Substitutions in a nanobody against a Thermoprotei MobA-like protein

The binder covers a surface of the MobA-like NTP transferase domain-containing protein from Thermoprotei that combines a helical stretch, several strands and neighbouring loops. The binder is a nanobody of 126 residues, with three complementarity-determining regions (CDRs) on a supporting framework. All structures and effects on binding are computed, not measured.

Target sequence: MVGGFRIIIMAGGVGSRFGGPHKLLAEVCGERLIERVVRIASSIGEPIVVVSPHTKKYLEGICARHRCIETRGAGYPEDLYEALSKVGRPVLILPGDMPFISADILVDFVRRALKATEPIATMRVCRNNVCEAIGVSFAKATGWGWVDIDYSYSPELMDIDTLEDLLRAEEICGSMVEG

Starting nanobody: QVQLQESGGGLVQPGGSLRLSCAASGFTISSLNMYWVRQAPEKGLEWVSTIKGKSGTTYYKDSVKGRFTVSRDNAKNTLYLQMNSLKPEDAAQYYCAKWDDKDKPVFLFGMKPGYRGQGTQVTVSS

A model of the two together, with the target as the first chain:
Amino acid sequence: MVGGFRIIIMAGGVGSRFGGPHKLLAEVCGERLIERVVRIASSIGEPIVVVSPHTKKYLEGICARHRCIETRGAGYPEDLYEALSKVGRPVLILPGDMPFISADILVDFVRRALKATEPIATMRVCRNNVCEAIGVSFAKATGWGWVDIDYSYSPELMDIDTLEDLLRAEEICGSMVEG
Amino acid sequence: QVQLQESGGGLVQPGGSLRLSCAASGFTISSLNMYWVRQAPEKGLEWVSTIKGKSGTTYYKDSVKGRFTVSRDNAKNTLYLQMNSLKPEDAAQYYCAKWDDKDKPVFLFGMKPGYRGQGTQVTVSS
Repeated sequence: MVGGFRIIIMAGGVGSRFGGPHKLLAEVCGERLIERVVRIASSIGEPIVVVSPHTKKYLEGICARHRCIETRGAGYPEDLYEALSKVGRPVLILPGDMPFISADILVDFVRRALKATEPIATMRVCRNNVCEAIGVSFAKATGWGWVDIDYSYSPELMDIDTLEDLLRAEEICGSMVEG
Repeated sequence: QVQLQESGGGLVQPGGSLRLSCAASGFTISSLNMYWVRQAPEKGLEWVSTIKGKSGTTYYKDSVKGRFTVSRDNAKNTLYLQMNSLKPEDAAQYYCAKWDDKDKPVFLFGMKPGYRGQGTQVTVSS
């Protein structure tokens, strides 16, 4: 087990493609997006939720139960830089909108990241010979350089950007909970 | 082809001023968010300032707010950083950069070719 590291969950976005900054309160399979990501993060490390002026009022319940830090809400790169300055390294970086993320895949990612020589590892998801980064990264140290660690797409790695994504995720819930 | 070229660095005394320029070609700088970042020899890349493409809204890291001003001249397709009241801690290689919202954390740890120029050195000597 590689637990015991800090995990920042980026929850400051305006959610424009979804219809607003309340996106992370949307439910999939009876659980709010943010609640599930925080629960999974808590099982492998110390979650710290990164909120912004756009999202903090919607996430008051989370911040009453878990550590939150507030960033200025200037955009993802600015907010991530500020969060890293406050939390330090090593740190796992997660988005808040992954309805099916599992502890097992995150632990696997951290283990592979720790074996790499580069100070940063970035998860990519590959589908039809196209690989894209998905907001999951592990920053071990200050420095230049990163390695991409590729995973084949599976529903575990789905994120929610739009209302249509939410509807697709609910359909997957029916299939995944059969056991 | 996309290119960014920084200039205007140099040696100044503490309290001095410099104006950095970043000439862009192959894209329109007002169509994207543009960034100033810096790197000191033993440190990773630090975000310094942002100017948002559409709105022109500016943001600064706390330690430079009030001393540095980012601006652009859209007719010359050039980004600027006016640096006043320079301190030894500001000494670094300065880069201008563009950012696509889909390039999540790579920006802060290193940048892909075509996203930054070669940099310009700022040295502050006591």

Numbering is sequential along each chain, rather than by an antibody scheme. Initially, CDR1 and CDR2 sit around target Ala74, Pro77 and Glu78, the framework meets target Arg72, Tyr81 and Trp144, and CDR3 extends from the helix to the strands. Every substitution is in the binder, and each mutant is made from the running best and compared with it.

Consider Val106Pro + Gly110Gln. The pair is predicted to help binding. In CDR3, position 106 trades a glancing contact with target Thr122 for equally light ones with Tyr76 and Ala133, while position 110 still brushes target Trp144 but leaves Trp146. The clearer change is that binder Phe107 now rests against target Leu84, Ile93 and Ile120. Proline may stiffen the loop in a way that presents this ring, although neither substitution is tested alone. This mutant becomes the running best.

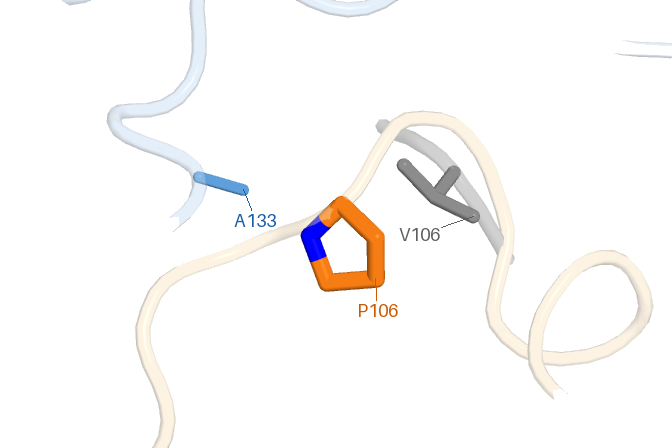
Val106Pro near target Ala133, with the old binder laid onto the new pose, the old side chain gray, the new one orange and the target blue. Only one of the repeated predictions is pictured each time, with dashes for its possible hydrogen bonds; the discussion ignores those that don't recur across predictions.

Computed against the running best, Trp99Tyr is negative for binding. Either ring at this CDR3 position lies against target Pro77, but binder Phe107, Leu108 and Phe109 lose contact with target Ala139, Leu80 and Pro77, respectively. The larger indole may help support the rest of the loop, and Trp99 stays.

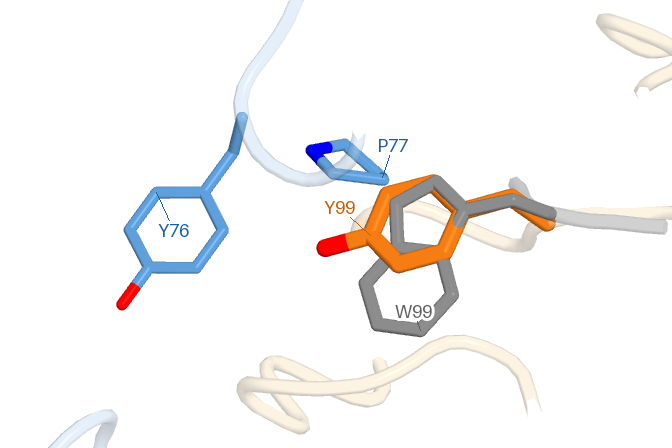
Trp99Tyr beside target Tyr76 and Pro77.

Tyr59Leu appears to impair binding in the model. Leucine preserves this CDR2 residue's contact with target Ala74, yet binder Phe107 parts from target Ser137 and Ala139, and binder Leu108 from target Leu80. The local contact does not explain the decline. Tyr59 is retained.

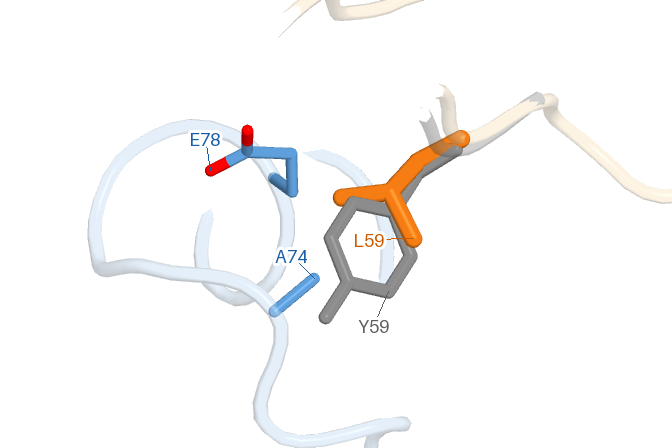
Tyr59Leu with target Ala74 and Glu78.

If the binder acquires Lys112Asn, the complex is expected to be about as stable as before. In this background, neither side chain at this CDR3 position holds a lasting contact. Binder Phe107 moves from target Leu84, Ile93 and Ile120 to Pro77, while binder Phe109 picks up target Leu80 and Ile93, perhaps compensating. The substitution is not kept.

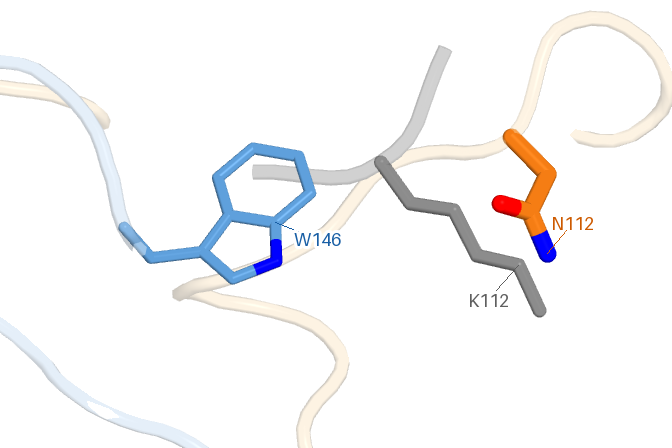
Lys112Asn near target Trp146.

With Lys104Trp + Phe107Leu, the modelled complex seems much more loosely bound. In CDR3, Lys104 gives up a salt bridge to target Asp159, and the tryptophan lies instead on target Tyr76, Ala133, Gly135 and Ser137. Leu107 has no settled hold on the largely hydrophobic patch that phenylalanine covered, and the pose shifts. Either loss could be responsible, and the pair is discarded.

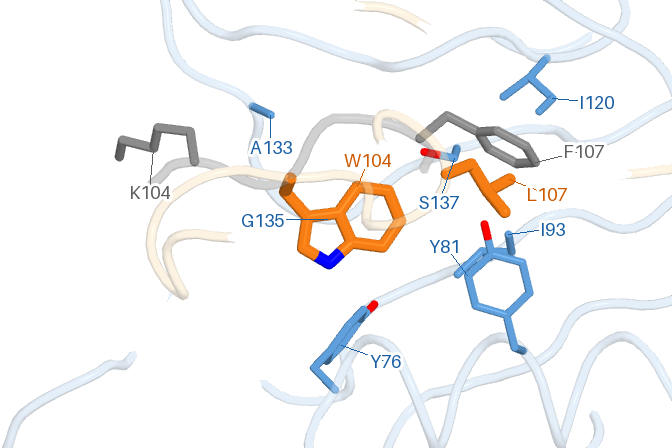
Lys104Trp + Phe107Leu among target Tyr76, Ile93, Ile120, Ala133 and Ser137, with the old binder laid onto the new pose.

Take Lys52Thr + Met111Arg. Together they are predicted to hurt binding severely. In the running best, CDR2 Lys52 forms a salt bridge with target Glu78 and a hydrogen bond to the Ala74 backbone, while CDR3 Met111 only grazes target Trp146. The mutant cannot be placed reliably on the target, so its contacts are unknown. A short, neutral threonine could not reproduce the salt bridge, which is one possible cause. The running best is unchanged.

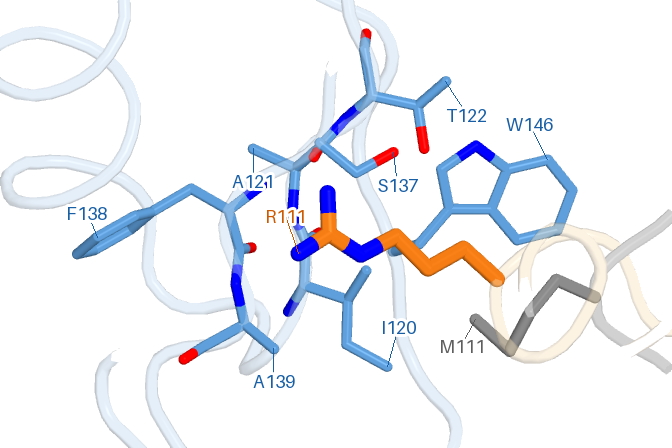
Met111Arg near target Ile120, Thr122 and Trp146, with the mutant laid onto the earlier design's pose.

Relative to the running best, Lys104Arg + Phe107Lys is computed to be strongly negative for binding. Again no dependable pose emerges. Arginine retains the charge that pairs with target Asp159, whereas lysine at 107 brings a charge to a position facing target Leu84, Ile93 and Ile120. The latter seems the likelier problem, but the effects are not separated, and neither substitution is kept.

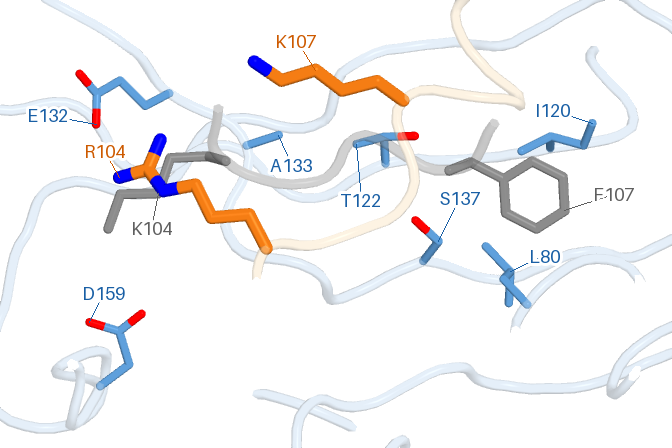
Lys104Arg + Phe107Lys near target Leu80, Ile120 and Asp159, with the mutant laid onto the earlier design's pose.

Met111Leu appears to have essentially no effect on predicted binding. Leucine skims target Trp146 just as methionine does, and the loss of contacts from binder Phe107 to target Ser137 and from binder Leu108 to target Leu80 carries no evident cost. Met111 remains in the running best.

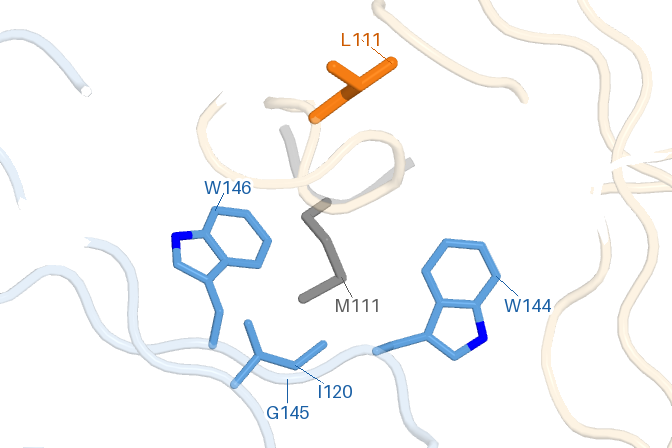
Met111Leu with target Ile120, Trp144 and Trp146.

Assuming the binder acquires Pro105Ser + Met111Arg, the complex is predicted to be more stable. Arg111 lies along target Thr122 and Trp146 and forms a salt bridge with Asp148, where methionine made little contact. Ser105, also in CDR3, loses proline's backbone hydrogen bond to target Gly135 and loosens on Tyr76, but binder Pro106 gains target Gly135 and Ser137, and binder Trp99 gains target Tyr76. Arginine's long chain and charged tip plausibly suit an aromatic ring beside an acid, though the gain belongs to the pair. The result also points to Lys52Thr as the likelier liability in Lys52Thr + Met111Arg. Ser105 and Arg111 are carried forward.

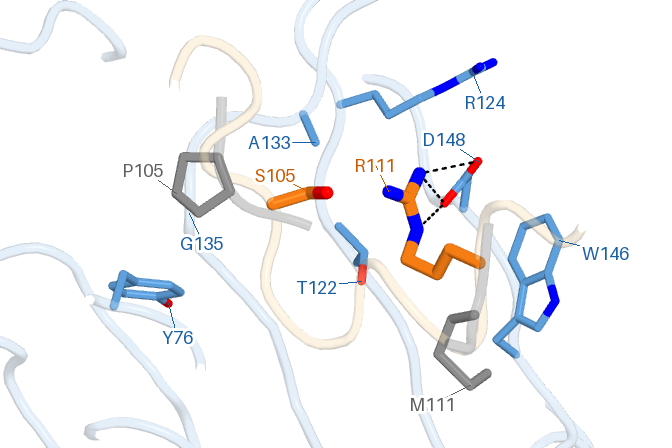
Pro105Ser + Met111Arg with target Tyr76, Thr122, Gly135, Trp146 and Asp148.

With Trp99Met, the predicted complex seems far more loosely bound. Tryptophan now spans target Tyr76 and Pro77, whereas methionine reaches only Pro77. Binder Pro106 also slides from target Gly135 and Ser137 toward the helix. Together with the tyrosine mutant, this suggests that the site favors a broad aromatic face, and Trp99 is retained.

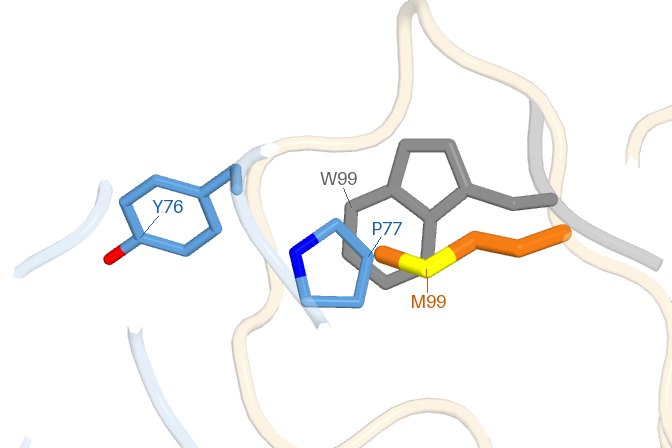
Trp99Met beside target Tyr76 and Pro77.

Now consider Tyr35Arg + Lys52Gln. The pair is expected to hurt binding greatly. In CDR1, Arg35 gains a salt bridge to target Glu78 but loses tyrosine's contact with Pro77. Gln52 keeps the hydrogen bond to target Ala74 without lysine's salt bridge, and framework Gln39 and Tyr95 come away from target Trp144. Supplying the positive charge from another position apparently does not make up for these losses, and the mutant is set aside.

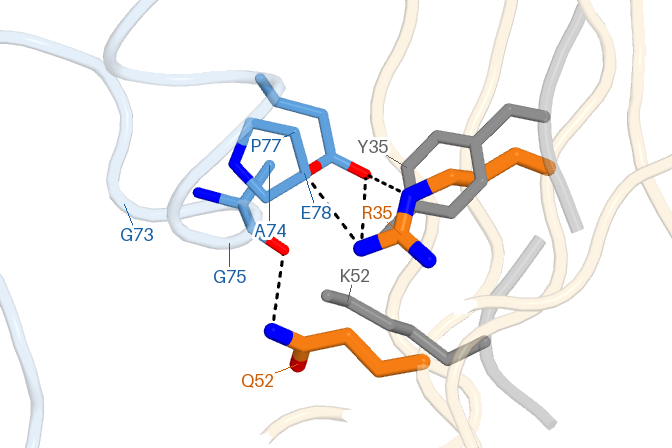
Tyr35Arg + Lys52Gln around target Ala74, Pro77 and Glu78.

For Tyr59Met + Lys104Asp, the computed comparison with the running best is strongly negative for binding. Met59 still touches target Ala74, but Asp104 loses the salt bridge that lysine makes, in this background, with target Asp161. An acid is probably unwelcome beside target Asp159 and Asp161. Because replacing Tyr59 with leucine is also unfavorable, both substitutions may contribute, and neither is kept.

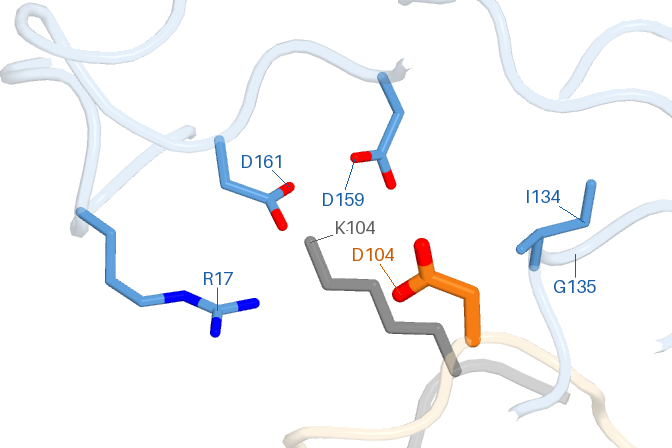
Lys104Asp near target Arg17, Asp159 and Asp161.

Lys52His appears to impair modelled binding sharply. Histidine hydrogen-bonds to the backbone of target Gly73 and Ala74 but, being shorter and mostly neutral, forms no salt bridge with Glu78. Some CDR3 contacts also lapse. This single substitution suggests that backbone hydrogen bonds cannot replace lysine's charge and reach, consistent with the threonine and glutamine mutants. Lys52 stays.

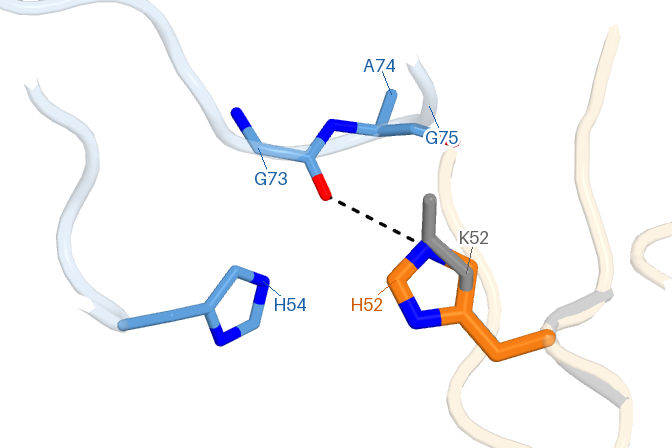
Lys52His near target Gly73, Ala74 and Gly75, with the old binder laid onto the new pose.

Should the binder acquire Leu108Ala, the complex is expected to be more stable. Neither leucine nor alanine at this CDR3 position makes a persistent target contact in this background, so the contacts do not explain the gain. The mutant becomes the running best.

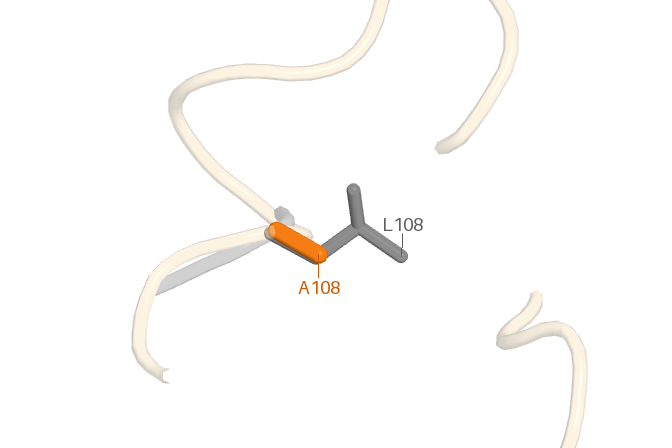
Leu108Ala, with no target residue close enough to be drawn.

With Phe109Met, the computed complex seems more loosely bound. This CDR3 phenylalanine rests on target Pro77 and Tyr81, and methionine keeps only Pro77. A flat ring probably bridges these helix residues better than a flexible chain, and Phe109 is retained.

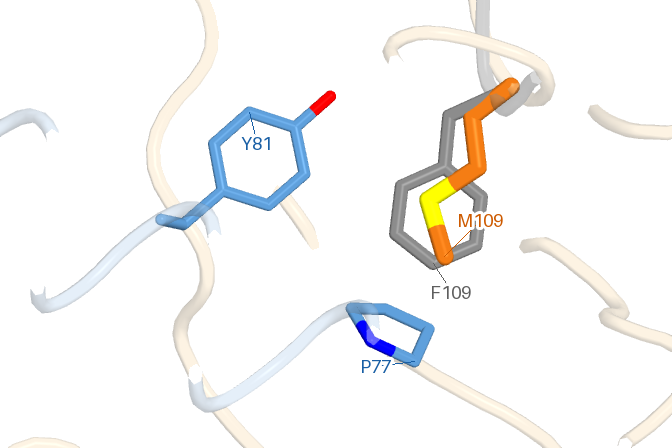
Phe109Met beside target Pro77 and Tyr81.

Take Phe109Tyr. It is predicted to hurt binding markedly. Tyrosine keeps the contact with target Tyr81 and adds a hydrogen bond to it, but leaves Pro77. Binder Pro106 loses target Ile93 and Gly135, and binder Arg111 comes near the like charge of target Arg124. Accommodating the hydroxyl may displace the loop, and the substitution is not kept.

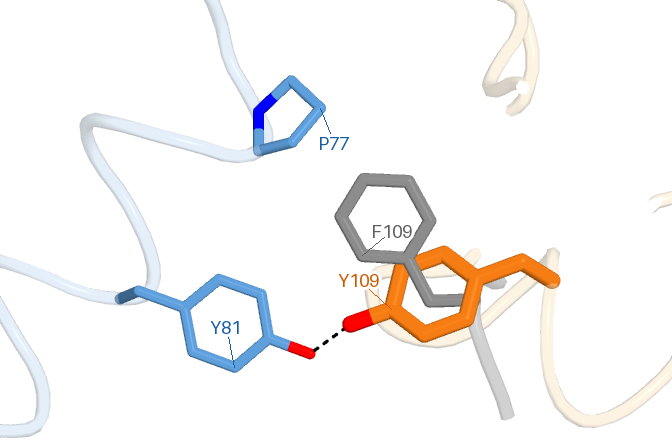
Phe109Tyr beside target Pro77 and Tyr81.

The best design overall carries Pro105Ser + Val106Pro + Leu108Ala + Gly110Gln + Met111Arg. It ranks far above the start in predicted binding, and its interface is modelled with confidence.

Final nanobody: QVQLQESGGGLVQPGGSLRLSCAASGFTISSLNMYWVRQAPEKGLEWVSTIKGKSGTTYYKDSVKGRFTVSRDNAKNTLYLQMNSLKPEDAAQYYCAKWDDKDKSPFAFQRKPGYRGQGTQVTVSS

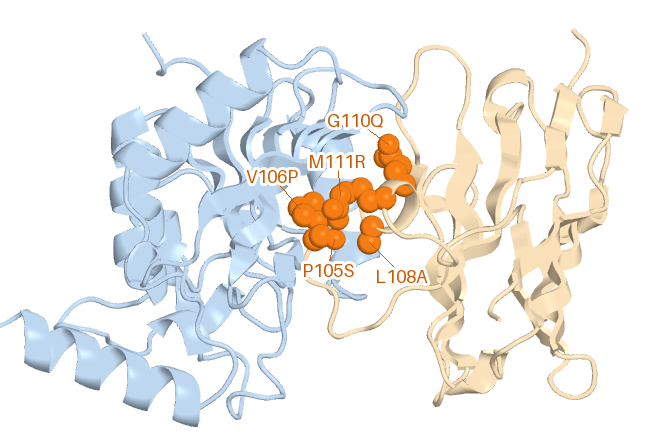
The final complex, with the target pale blue, the binder pale orange and side chains that differ from the start as orange spheres.

The predictions favor a binder that covers this target's nonpolar surface with aromatic rings and meets its acids with long, positive side chains. The rings are Trp99 on target Tyr76 and Pro77, Phe109 on target Pro77 and Tyr81, Tyr59 by target Ala74, and Phe107 on target Leu84, Ile93 and Ile120. The charges are Lys52 at target Glu78, Lys104 at target Asp159 and Asp161, and Arg111 at target Asp148. Support for Lys104, Phe107 and Arg111 comes from paired substitutions, as does that for Tyr35, Ser105, Pro106 and Gln110. Alanine is preferred to leucine at 108, and the best design keeps the framework against target Arg72, Tyr81 and Trp144. The predictions disfavor smaller side chains at 99, loss of the charge at 52, methionine or an added hydroxyl at 109 and, less certainly, an acid at 104 or a charge at 107.